The surface this nanobody covered was mostly helical, a hydrophobic strip bordered by charged side chains, with a short strand at one edge. It belonged to a bacterial toxin of the RelE/ParE family, from a type II toxin-antitoxin system. Nothing here was measured: the complexes were predicted, and effects on binding were read from computed assessments of their interfaces.

The target sequence was: MRVVRYHPEAREEFLRQVAWYAGFSTRLAERYDRAVRKAEVQAAEAPEQWPPYSFRTRRIIDRTFKFSLVYFHNENEIYVVALAPMQRKPAYWKARLSDG

The starting nanobody was: QVQLQESGGGLVQAGGSLRLSCAASGTTISINNAGWYRQAPGKERELVASIFDNGDTLYADSVKGRFTISRDNAKNTVYLQMNSLKPEDTAVYYCAVLKLTRSRNGLYDFYWGQGTQVTVSS

In silico complex, binder last:
């Protein structure tokens, strides 16, 4: 199973959402974290099973917490470029691809 | 062991100011991702302010413009400056720190302080 890595700005998106949900309850923040991890595992187990997206990425949608896990992969890893809120402009994360 | 100690709470008149401090002690805690939360009697806990690794901040709408979160990494301390206090700001205020315990998988732990009472009289 491939290793999952996050772009720094995608990690910031995760942390912001955890802080937000923890304001309502610790349990809700834990549910959000589990939903993100489920998407990570889905990408790592079968990276080509999920719909292609912009700029050679793929995405996994979580409709409960309304985010997309946007990633690309190689043989060794899954690289998460965004935990994209459904309301954000498509490809707002494009610049992150040039970071590596 | 990780400990968070809040201080600076108390009784203040409406329109007044308080500065809360949260000192982190122990061998491993980083205040890079920290926040203040509050809980008034009979209400759910709510986020007041967060400060993140990159220095960005997040505020509840109810405190925006009146409260300021900051940190001093040298002192391992997070602050909440509360100005123009209102009776509805009355609550127990909790410091929290989010620590990532594994890279790459996004694992985290919340560490919570004991809370400090803020009471704003009219």
């Amino acid at each position: 199973m491939r290793v999952v890595r996050y772009h720094p700005e995608a990690r910031e998106e995760f942390l912001r959402q955890v802080a937000w949900y923890a304001g309502f309850s610790t349990r809700l923040a834990e549910r959000y974290d589990r939903a993100v991890r489920k998407a990570e595992v889905q990408a790592a187990e079968a990276p080509e099973q999920w719909p292609p997206y912009s700029f050679r990425t793929r995405r996994i949608i979580d409709r409960t917490f309304k985010f997309s896990l946007v990633y690309f992969h190689n043989e060794n890893e899954i690289y998460v470029v965004a935990l994209a809120p459904m309301q954000r402009k498509p490809a707002y994360w494009k610049a992150r691809l040039s970071d590596g | 062991q990780v400990q968070l100690q809040e201080s600076g709470g108390g009784l203040v008149q409406a329109g007044g100011s308080l500065r809360l401090s949260c000192a982190a002690s122990g061998t491993t805690i980083s205040i890079n991702n920290a926040g203040w939360y509050r809980q008034a009697p009979g209400k759910e806990r709510e986020l007041v302010a967060s400060i993140f690794d990159n220095g960005d901040t997040l505020y509840a709408d109810s405190v925006k413009g009146r409260f300021t979160i900051s940190r001093d990494n040298a002192k391992n301390t997070v602050y909440l400056q509360m100005n123009s206090l209102k009776p509805e700001d009355t609550a127990v205020y909790y410091c929290a720190v989010l620590k990532l315990t594994r890279s790459r998988n996004g694992l985290y732990d919340f560490y919570w302080g004991q809370g400090t009472q803020v009471t704003v009289s009219s």

Numbering runs sequentially along each chain, without an antibody scheme. Mutations were always in the binder, and the partners they touched were the target's. Each mutant was built on, and compared with, the best design so far, which I'll call the reference.

We began with Gly106Thr in CDR3, where glycine had just grazed the target's Asp33 and Arg37. The predicted binding verdict: worsened. The mutant could not be placed reliably on the target, so no contacts explained it.

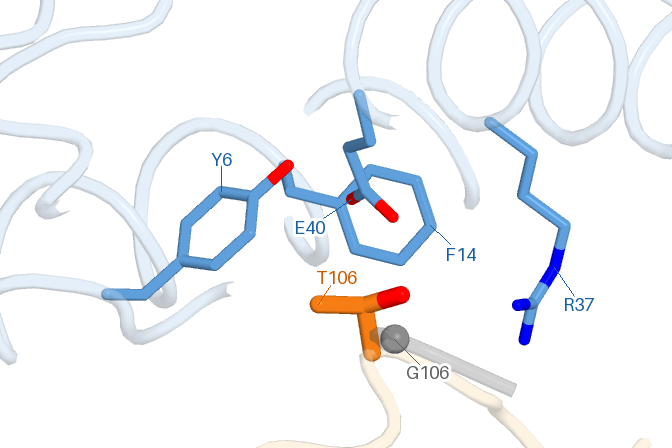
Gly106Thr near target Tyr6, Phe14, Arg37 and Glu40, with the old side chain gray, the new one orange and the target's residues blue. Only one of the repeated predictions is pictured each time, with dashes for its possible hydrogen bonds; the text counts only contacts that most of the models share.

Next, Gly106Thr was paired with Tyr108Phe, also in CDR3. The tyrosine had rested against Phe14, Val18 and Asp33 and hydrogen-bonded to the backbone of Ala29 and Glu30. Our model suggested that the pair did not affect recognition. Phe108 lay against Val18, Ala29, Glu30 and Asp33, while Thr106 made only glancing contact. Removing the hydroxyl apparently offset the threonine's cost, so its hydrogen bonds seemed dispensable.

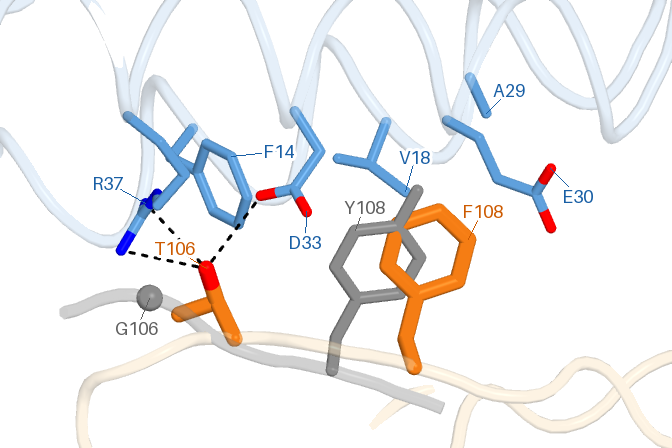
Tyr108Phe and Gly106Thr with target Phe14, Val18, Ala29, Glu30, Asp33 and Arg37.

Then came Ser50Tyr in CDR2, with Leu100Thr and Gly106Ile in CDR3. The serine had brushed Ala19, the leucine had leaned on Arg11 and Leu15, and the glycine had grazed Asp33 and Arg37. With these mutations, affinity was expected to decrease. No dependable complex emerged, leaving the cause open.

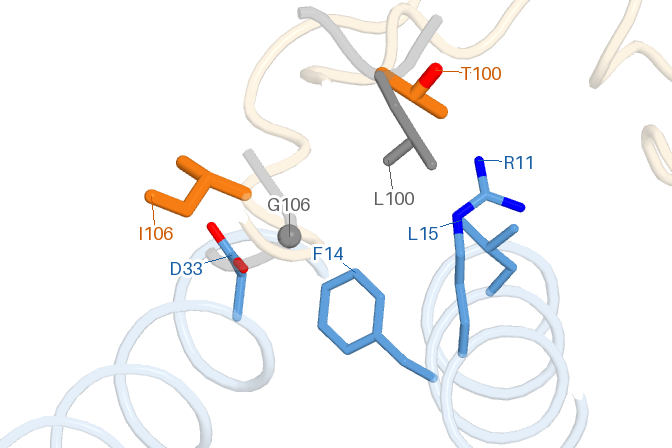
Leu100Thr and Gly106Ile with target Arg11, Phe14, Leu15 and Asp33.

Arg104Asp and Gly106Leu changed a CDR3 arginine lying against Val4 and that same glycine. The short version: likely no change in binding. Leu106 reached Tyr6, Arg11 and Phe14, but Asp104 only skimmed the strand, and the binder's Asp53 lost its salt bridge to Arg11. Gains and losses may have cancelled.

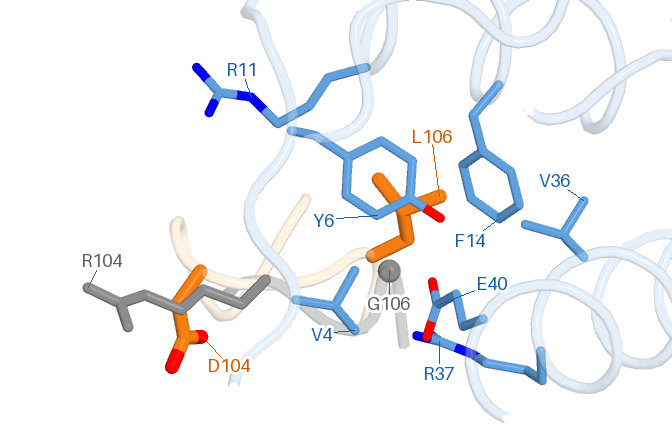
Gly106Leu and Arg104Asp with target Val4, Tyr6, Arg11, Phe14 and Arg37.

Leu58Asp replaced a CDR2 leucine that had lightly touched Arg16. The computed verdict was that binding worsened. An acid beside an arginine sounded attractive, but the prediction gave no trustworthy arrangement in which to examine it.

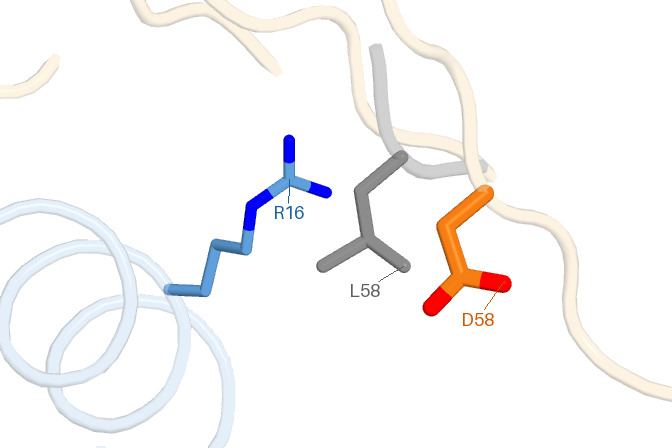
Leu58Asp beside target Arg16.

Leu58Asp returned with Asn105Ala and Tyr108Phe. Leu58 had skimmed Arg16, Asn105 in CDR3 had skimmed Arg37, and Tyr108 had bridged the Phe14 and Glu30 regions. The model suggested enhanced recognition, and all three mutations entered the reference. Asp58 formed a salt bridge with Arg16, Ala105 stayed peripheral, and Phe108 settled against Val18, Ala29, Glu30 and Asp33. Since the aspartate had lost ground alone, any benefit from it seemed to depend on its companions.

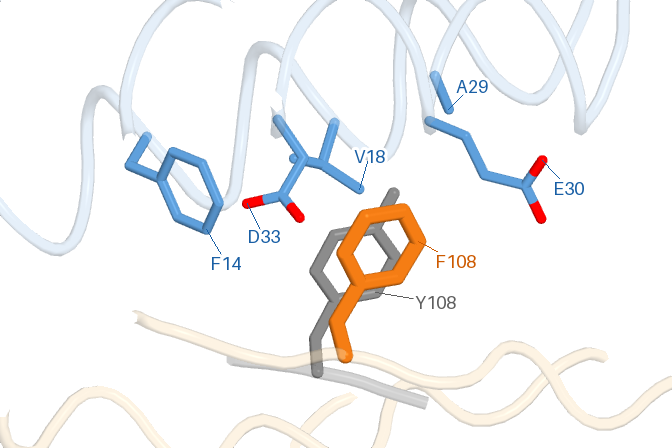
Tyr108Phe with target Phe14, Val18, Ala29, Glu30 and Asp33.

Asp56Gly and Leu107Val followed. The CDR2 aspartate had sat against the like-charged Glu12, and the CDR3 leucine had brushed Arg37. Affinity was predicted to fall. The binding position became uncertain, so I couldn't tell whether relieving the repulsion had any value.

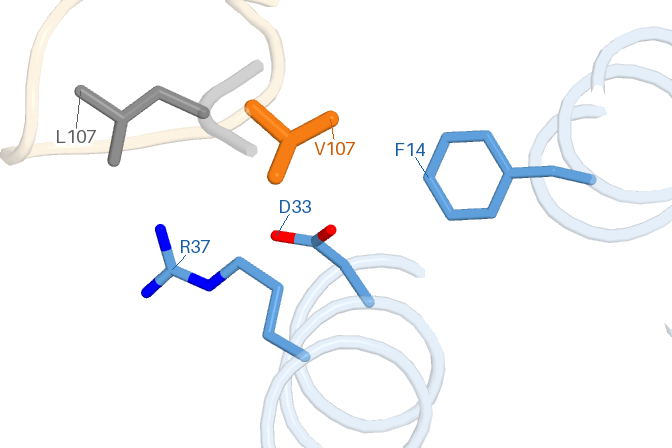
Leu107Val near target Phe14, Asp33 and Arg37.

Another mutant combined Asn33Gly in CDR1 with Leu100Tyr and Arg104His. The asparagine had grazed Arg11 and Leu15, the leucine had covered Leu15, and the arginine had skimmed the target's first four residues and Glu40. In short, binding was likely much worse. No convincing complex was found, and the loss could not be traced to one mutation.

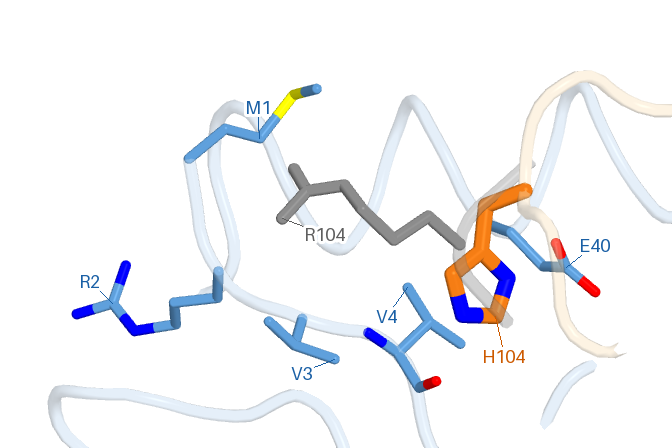
Arg104His, laid onto the earlier design's pose, with target Met1, Arg2, Val3, Val4 and Glu40.

Asn33Leu, Gly106Thr and Leu107Gly altered three light contacts: the asparagine's with Arg11 and Leu15, the glycine's with the target's Asp33 and Arg37, and the leucine's with Arg37. The predicted verdict: binding improved, and this became the reference. Leu33 covered Leu15 and Ala19. Thr106 nestled against Tyr6, Phe14 and Val36 and hydrogen-bonded to Glu40, while the Gly107 backbone bonded to the target's Asp33. Perhaps the flexible glycine let threonine reach a site it had missed before, though the new leucine could also have contributed.

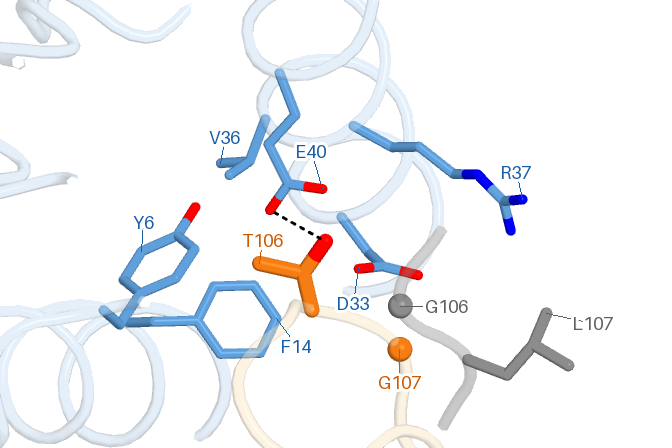
Gly106Thr and Leu107Gly with target Tyr6, Phe14, Asp33, Val36, Arg37 and Glu40.

Next were Asn32Ile, at a CDR1 residue touching Leu15, and Asp58Glu, at the salt bridge to Arg16. Our model suggested that they greatly hindered recognition. Both interactions survived, so the local contacts explained little. Farther away, the binder's Leu100 left Phe14 and its Arg102 left Arg37, possibly reflecting a shift in CDR3.

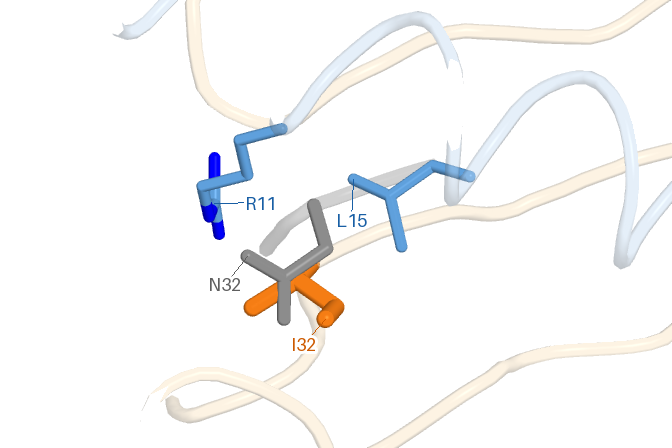
Asn32Ile with target Arg11 and Leu15.

Asp58Tyr, Arg102Glu and Gly107Ser came together. Asp58 had paired with Arg16, Arg102 in CDR3 had lain against Arg37 and paired with Glu40, and Gly107 had bonded to Asp33. Affinity was expected to drop sharply. Tyr58 still touched Arg16, but Glu102 found no steady partner and Ser107 only brushed the surface. Losing two salt bridges and a backbone hydrogen bond at once was a plausible cause.

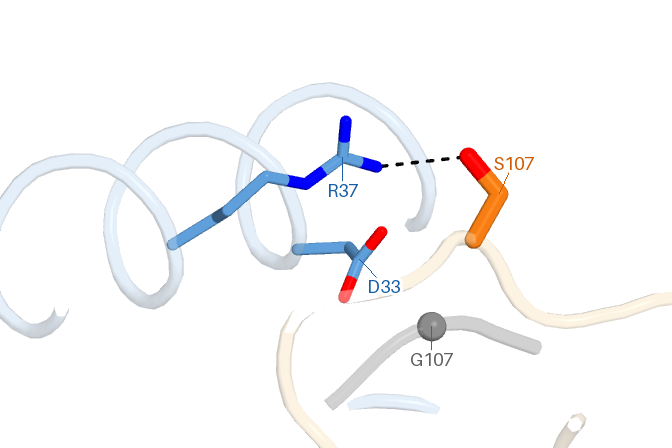
Gly107Ser with target Asp33 and Arg37.

Asn32Asp and Leu98Ile changed two residues touching Leu15, with the CDR3 leucine also reaching Val18. The short version: likely better binding, and both were carried forward. Asp32 kept Leu15 and added a salt bridge to Arg11, while Ile98 extended its reach to Ala19. Charge pairing at the edge and fuller hydrophobic coverage could each have helped.

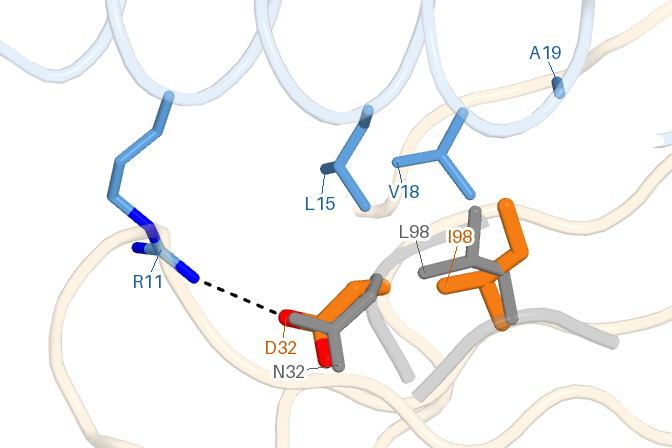
Leu98Ile and Asn32Asp with target Arg11, Leu15, Val18 and Ala19.

Leu100Asp, Arg102Asp and Ala105Gln all fell in CDR3. The leucine had covered Arg11, Phe14 and Leu15, the arginine had been near Arg37, and the alanine had rested on Tyr6. The computed verdict: binding worsened greatly. Asp100 gained a salt bridge to Arg11 but gave up the hydrophobic contacts, and neither Asp102 nor Gln105 held a partner. One ion pair was probably poor compensation for that lost packing.

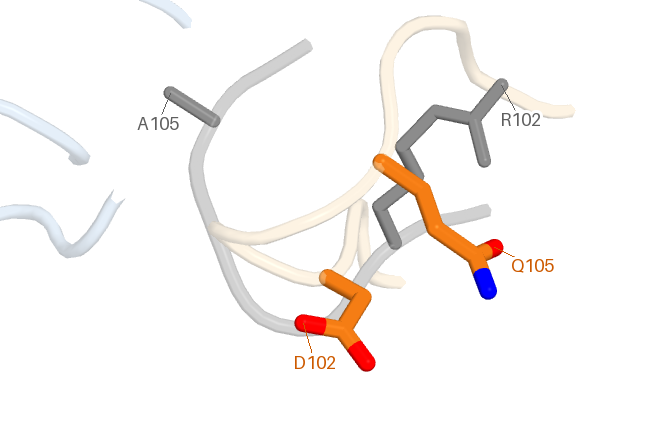
Ala105Gln and Arg102Asp, with the old binder laid onto the new pose and no target residue close enough to draw.

Phe52Met and Arg102Tyr replaced a CDR2 ring spanning Glu12, Leu15 and Arg16, and the arginine near Arg37. The model suggested poorer recognition. Met52 kept all three partners, Tyr102 had no lasting contact, and the binder's Arg104 came away from Arg5. Methionine may have fitted less snugly than the ring, or CDR3 may have loosened.

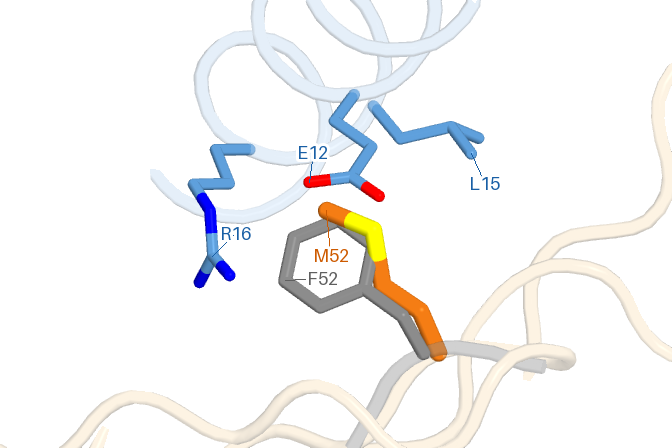
Phe52Met with target Glu12, Leu15 and Arg16.

Phe108Val shrank a side chain that had touched Phe14, Val18, Ala29, Glu30 and Asp33. Affinity was predicted to stay put, and the reference kept its phenylalanine. Valine lost Ala29 and Glu30, but the binder's Phe110 picked up Val18, Thr26 and Ala29, apparently making up the difference.

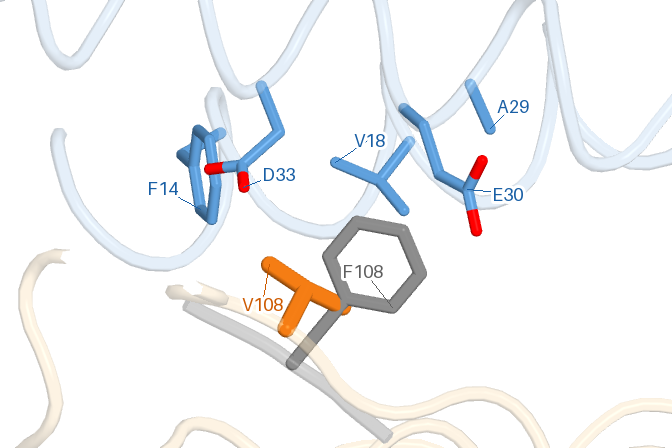
Phe108Val with target Phe14, Val18, Ala29, Glu30 and Asp33.

Then came Phe52Ser, Asp58Lys and Ser103Asn. The ring had spanned Glu12, Leu15 and Arg16, the aspartate had paired with Arg16, and the CDR3 serine had no regular partner. In short, likely worse binding. Ser52 hydrogen-bonded to Glu12 but no longer covered Leu15, Lys58 put a positive charge against Arg16, and Asn103 remained free. Either of the first two changes could account for the decline.

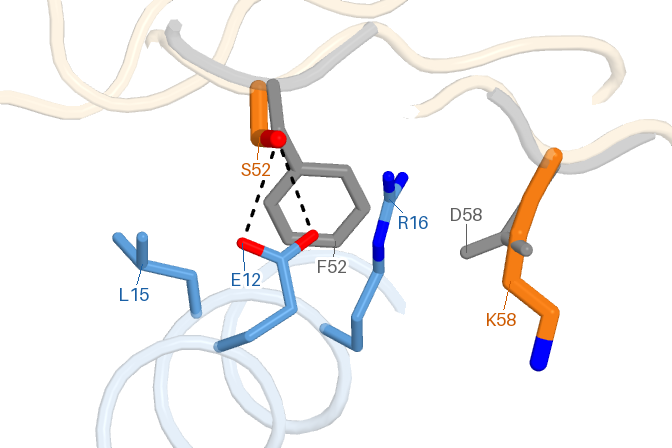
Phe52Ser and Asp58Lys with target Glu12, Leu15 and Arg16.

Phe110Leu changed a CDR3 ring resting on Ala22. The predicted verdict: binding improved, making this the reference. Leu110 touched Thr26 instead, and the binder's framework Trp112 took over Ala22. This mutation came alone, so the credit was its own, and I inferred that the smaller side chain let both residues meet the target.

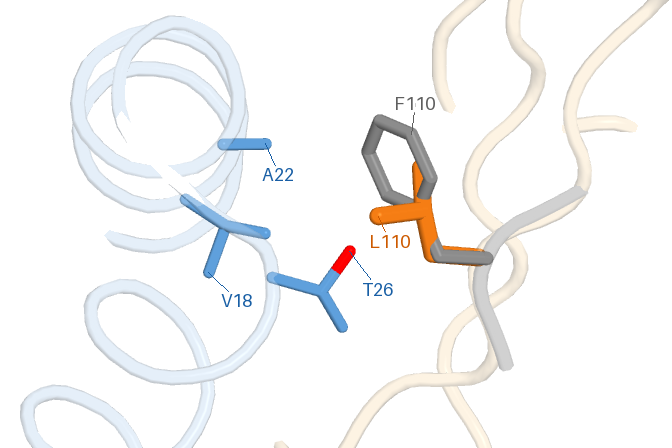
Phe110Leu with target Val18, Ala22 and Thr26.

Asn54Ser and Arg104Gly were tried together. The CDR2 asparagine had hydrogen-bonded to Glu12, and the arginine had lain against the like-charged Arg5 while bonding backbone to backbone with Tyr6. Our model suggested no effect on recognition, and the reference stood. Both hydrogen bonds persisted, although the binder's Arg102 and Ala105 lost backbone bonds to Arg11. Position 104 seemed to work chiefly through its main chain.

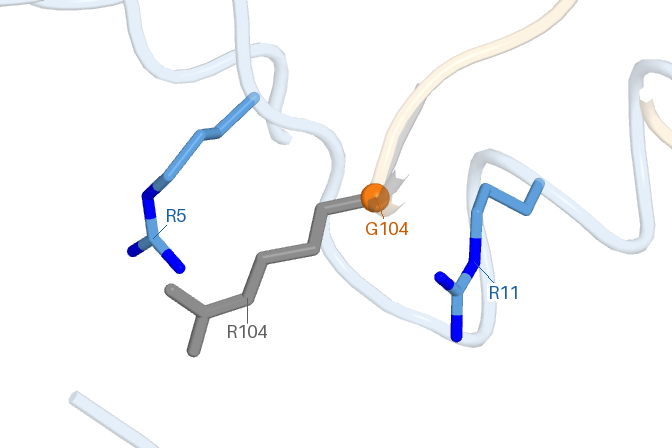
Arg104Gly with target Arg5 and Arg11.

Leu33Phe, Phe52Asn and Leu110Met altered the leucine on Leu15 and Ala19, the ring across Glu12, Leu15 and Arg16, and the leucine on Thr26. Affinity was expected to decrease steeply. Phe33 kept its partners and Met110 moved to Ala22, while Asn52 bonded to Glu12 but abandoned Leu15 and Arg16. That echoed the serine at 52, though the other two mutations may have shared the cost.

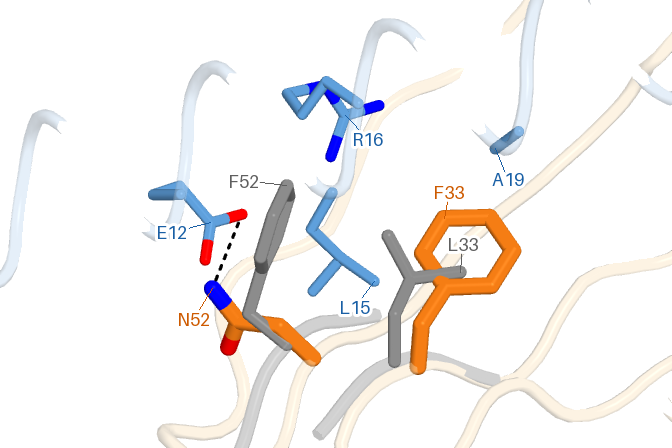
Leu33Phe and Phe52Asn with target Glu12, Leu15, Arg16 and Ala19.

The best design overall was therefore the reference established by Phe110Leu, which also carried Asn32Asp, Asn33Leu, Leu58Asp, Leu98Ile, Asn105Ala, Gly106Thr, Leu107Gly and Tyr108Phe. It was predicted to bind far better than the start, with a confidently modelled interface.

Its sequence was: QVQLQESGGGLVQAGGSLRLSCAASGTTISIDLAGWYRQAPGKERELVASIFDNGDTDYADSVKGRFTISRDNAKNTVYLQMNSLKPEDTAVYYCAVIKLTRSRATGFDLYWGQGTQVTVSS

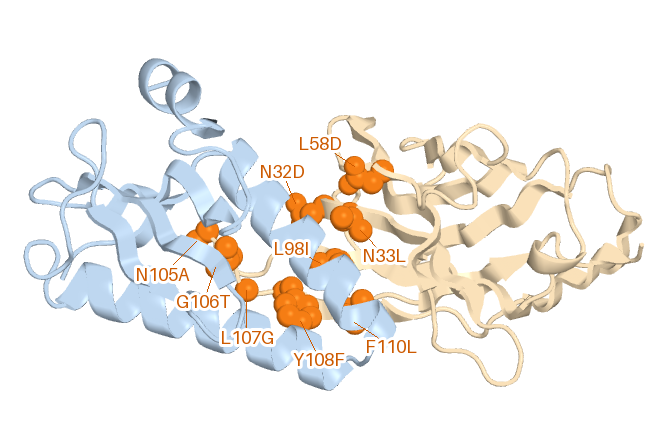
The whole final complex, with the target pale blue, the binder pale orange and side chains that differ from the start as orange spheres.

So what did this target want? The predictions favored hydrophobic cover over its Phe14, Leu15, Val18 and Ala19, supplied by the binder's Leu33, Phe52, Ile98 and Leu100. At binder position 108 they accepted phenylalanine or valine, and at 110 they preferred leucine to phenylalanine. Around the rim they favored aspartates at 32 and 58, near the target's Arg11 and Arg16, although only the latter salt bridge remained in the final model, and Arg102 facing the target's Glu40. In CDR3 they favored Ala105, Thr106 and Gly107 together, with the first two against the target's Tyr6, while the side chain at 104 mattered little.

They argued against polar replacements at binder positions 52 and 100, against a positive charge facing the target's Arg16, and against giving up Arg102, though each warning came from mutants with several changes. They also favored judging mutations in context, since Leu58Asp and Gly106Thr each lowered predicted binding alone, yet both belonged to the best design.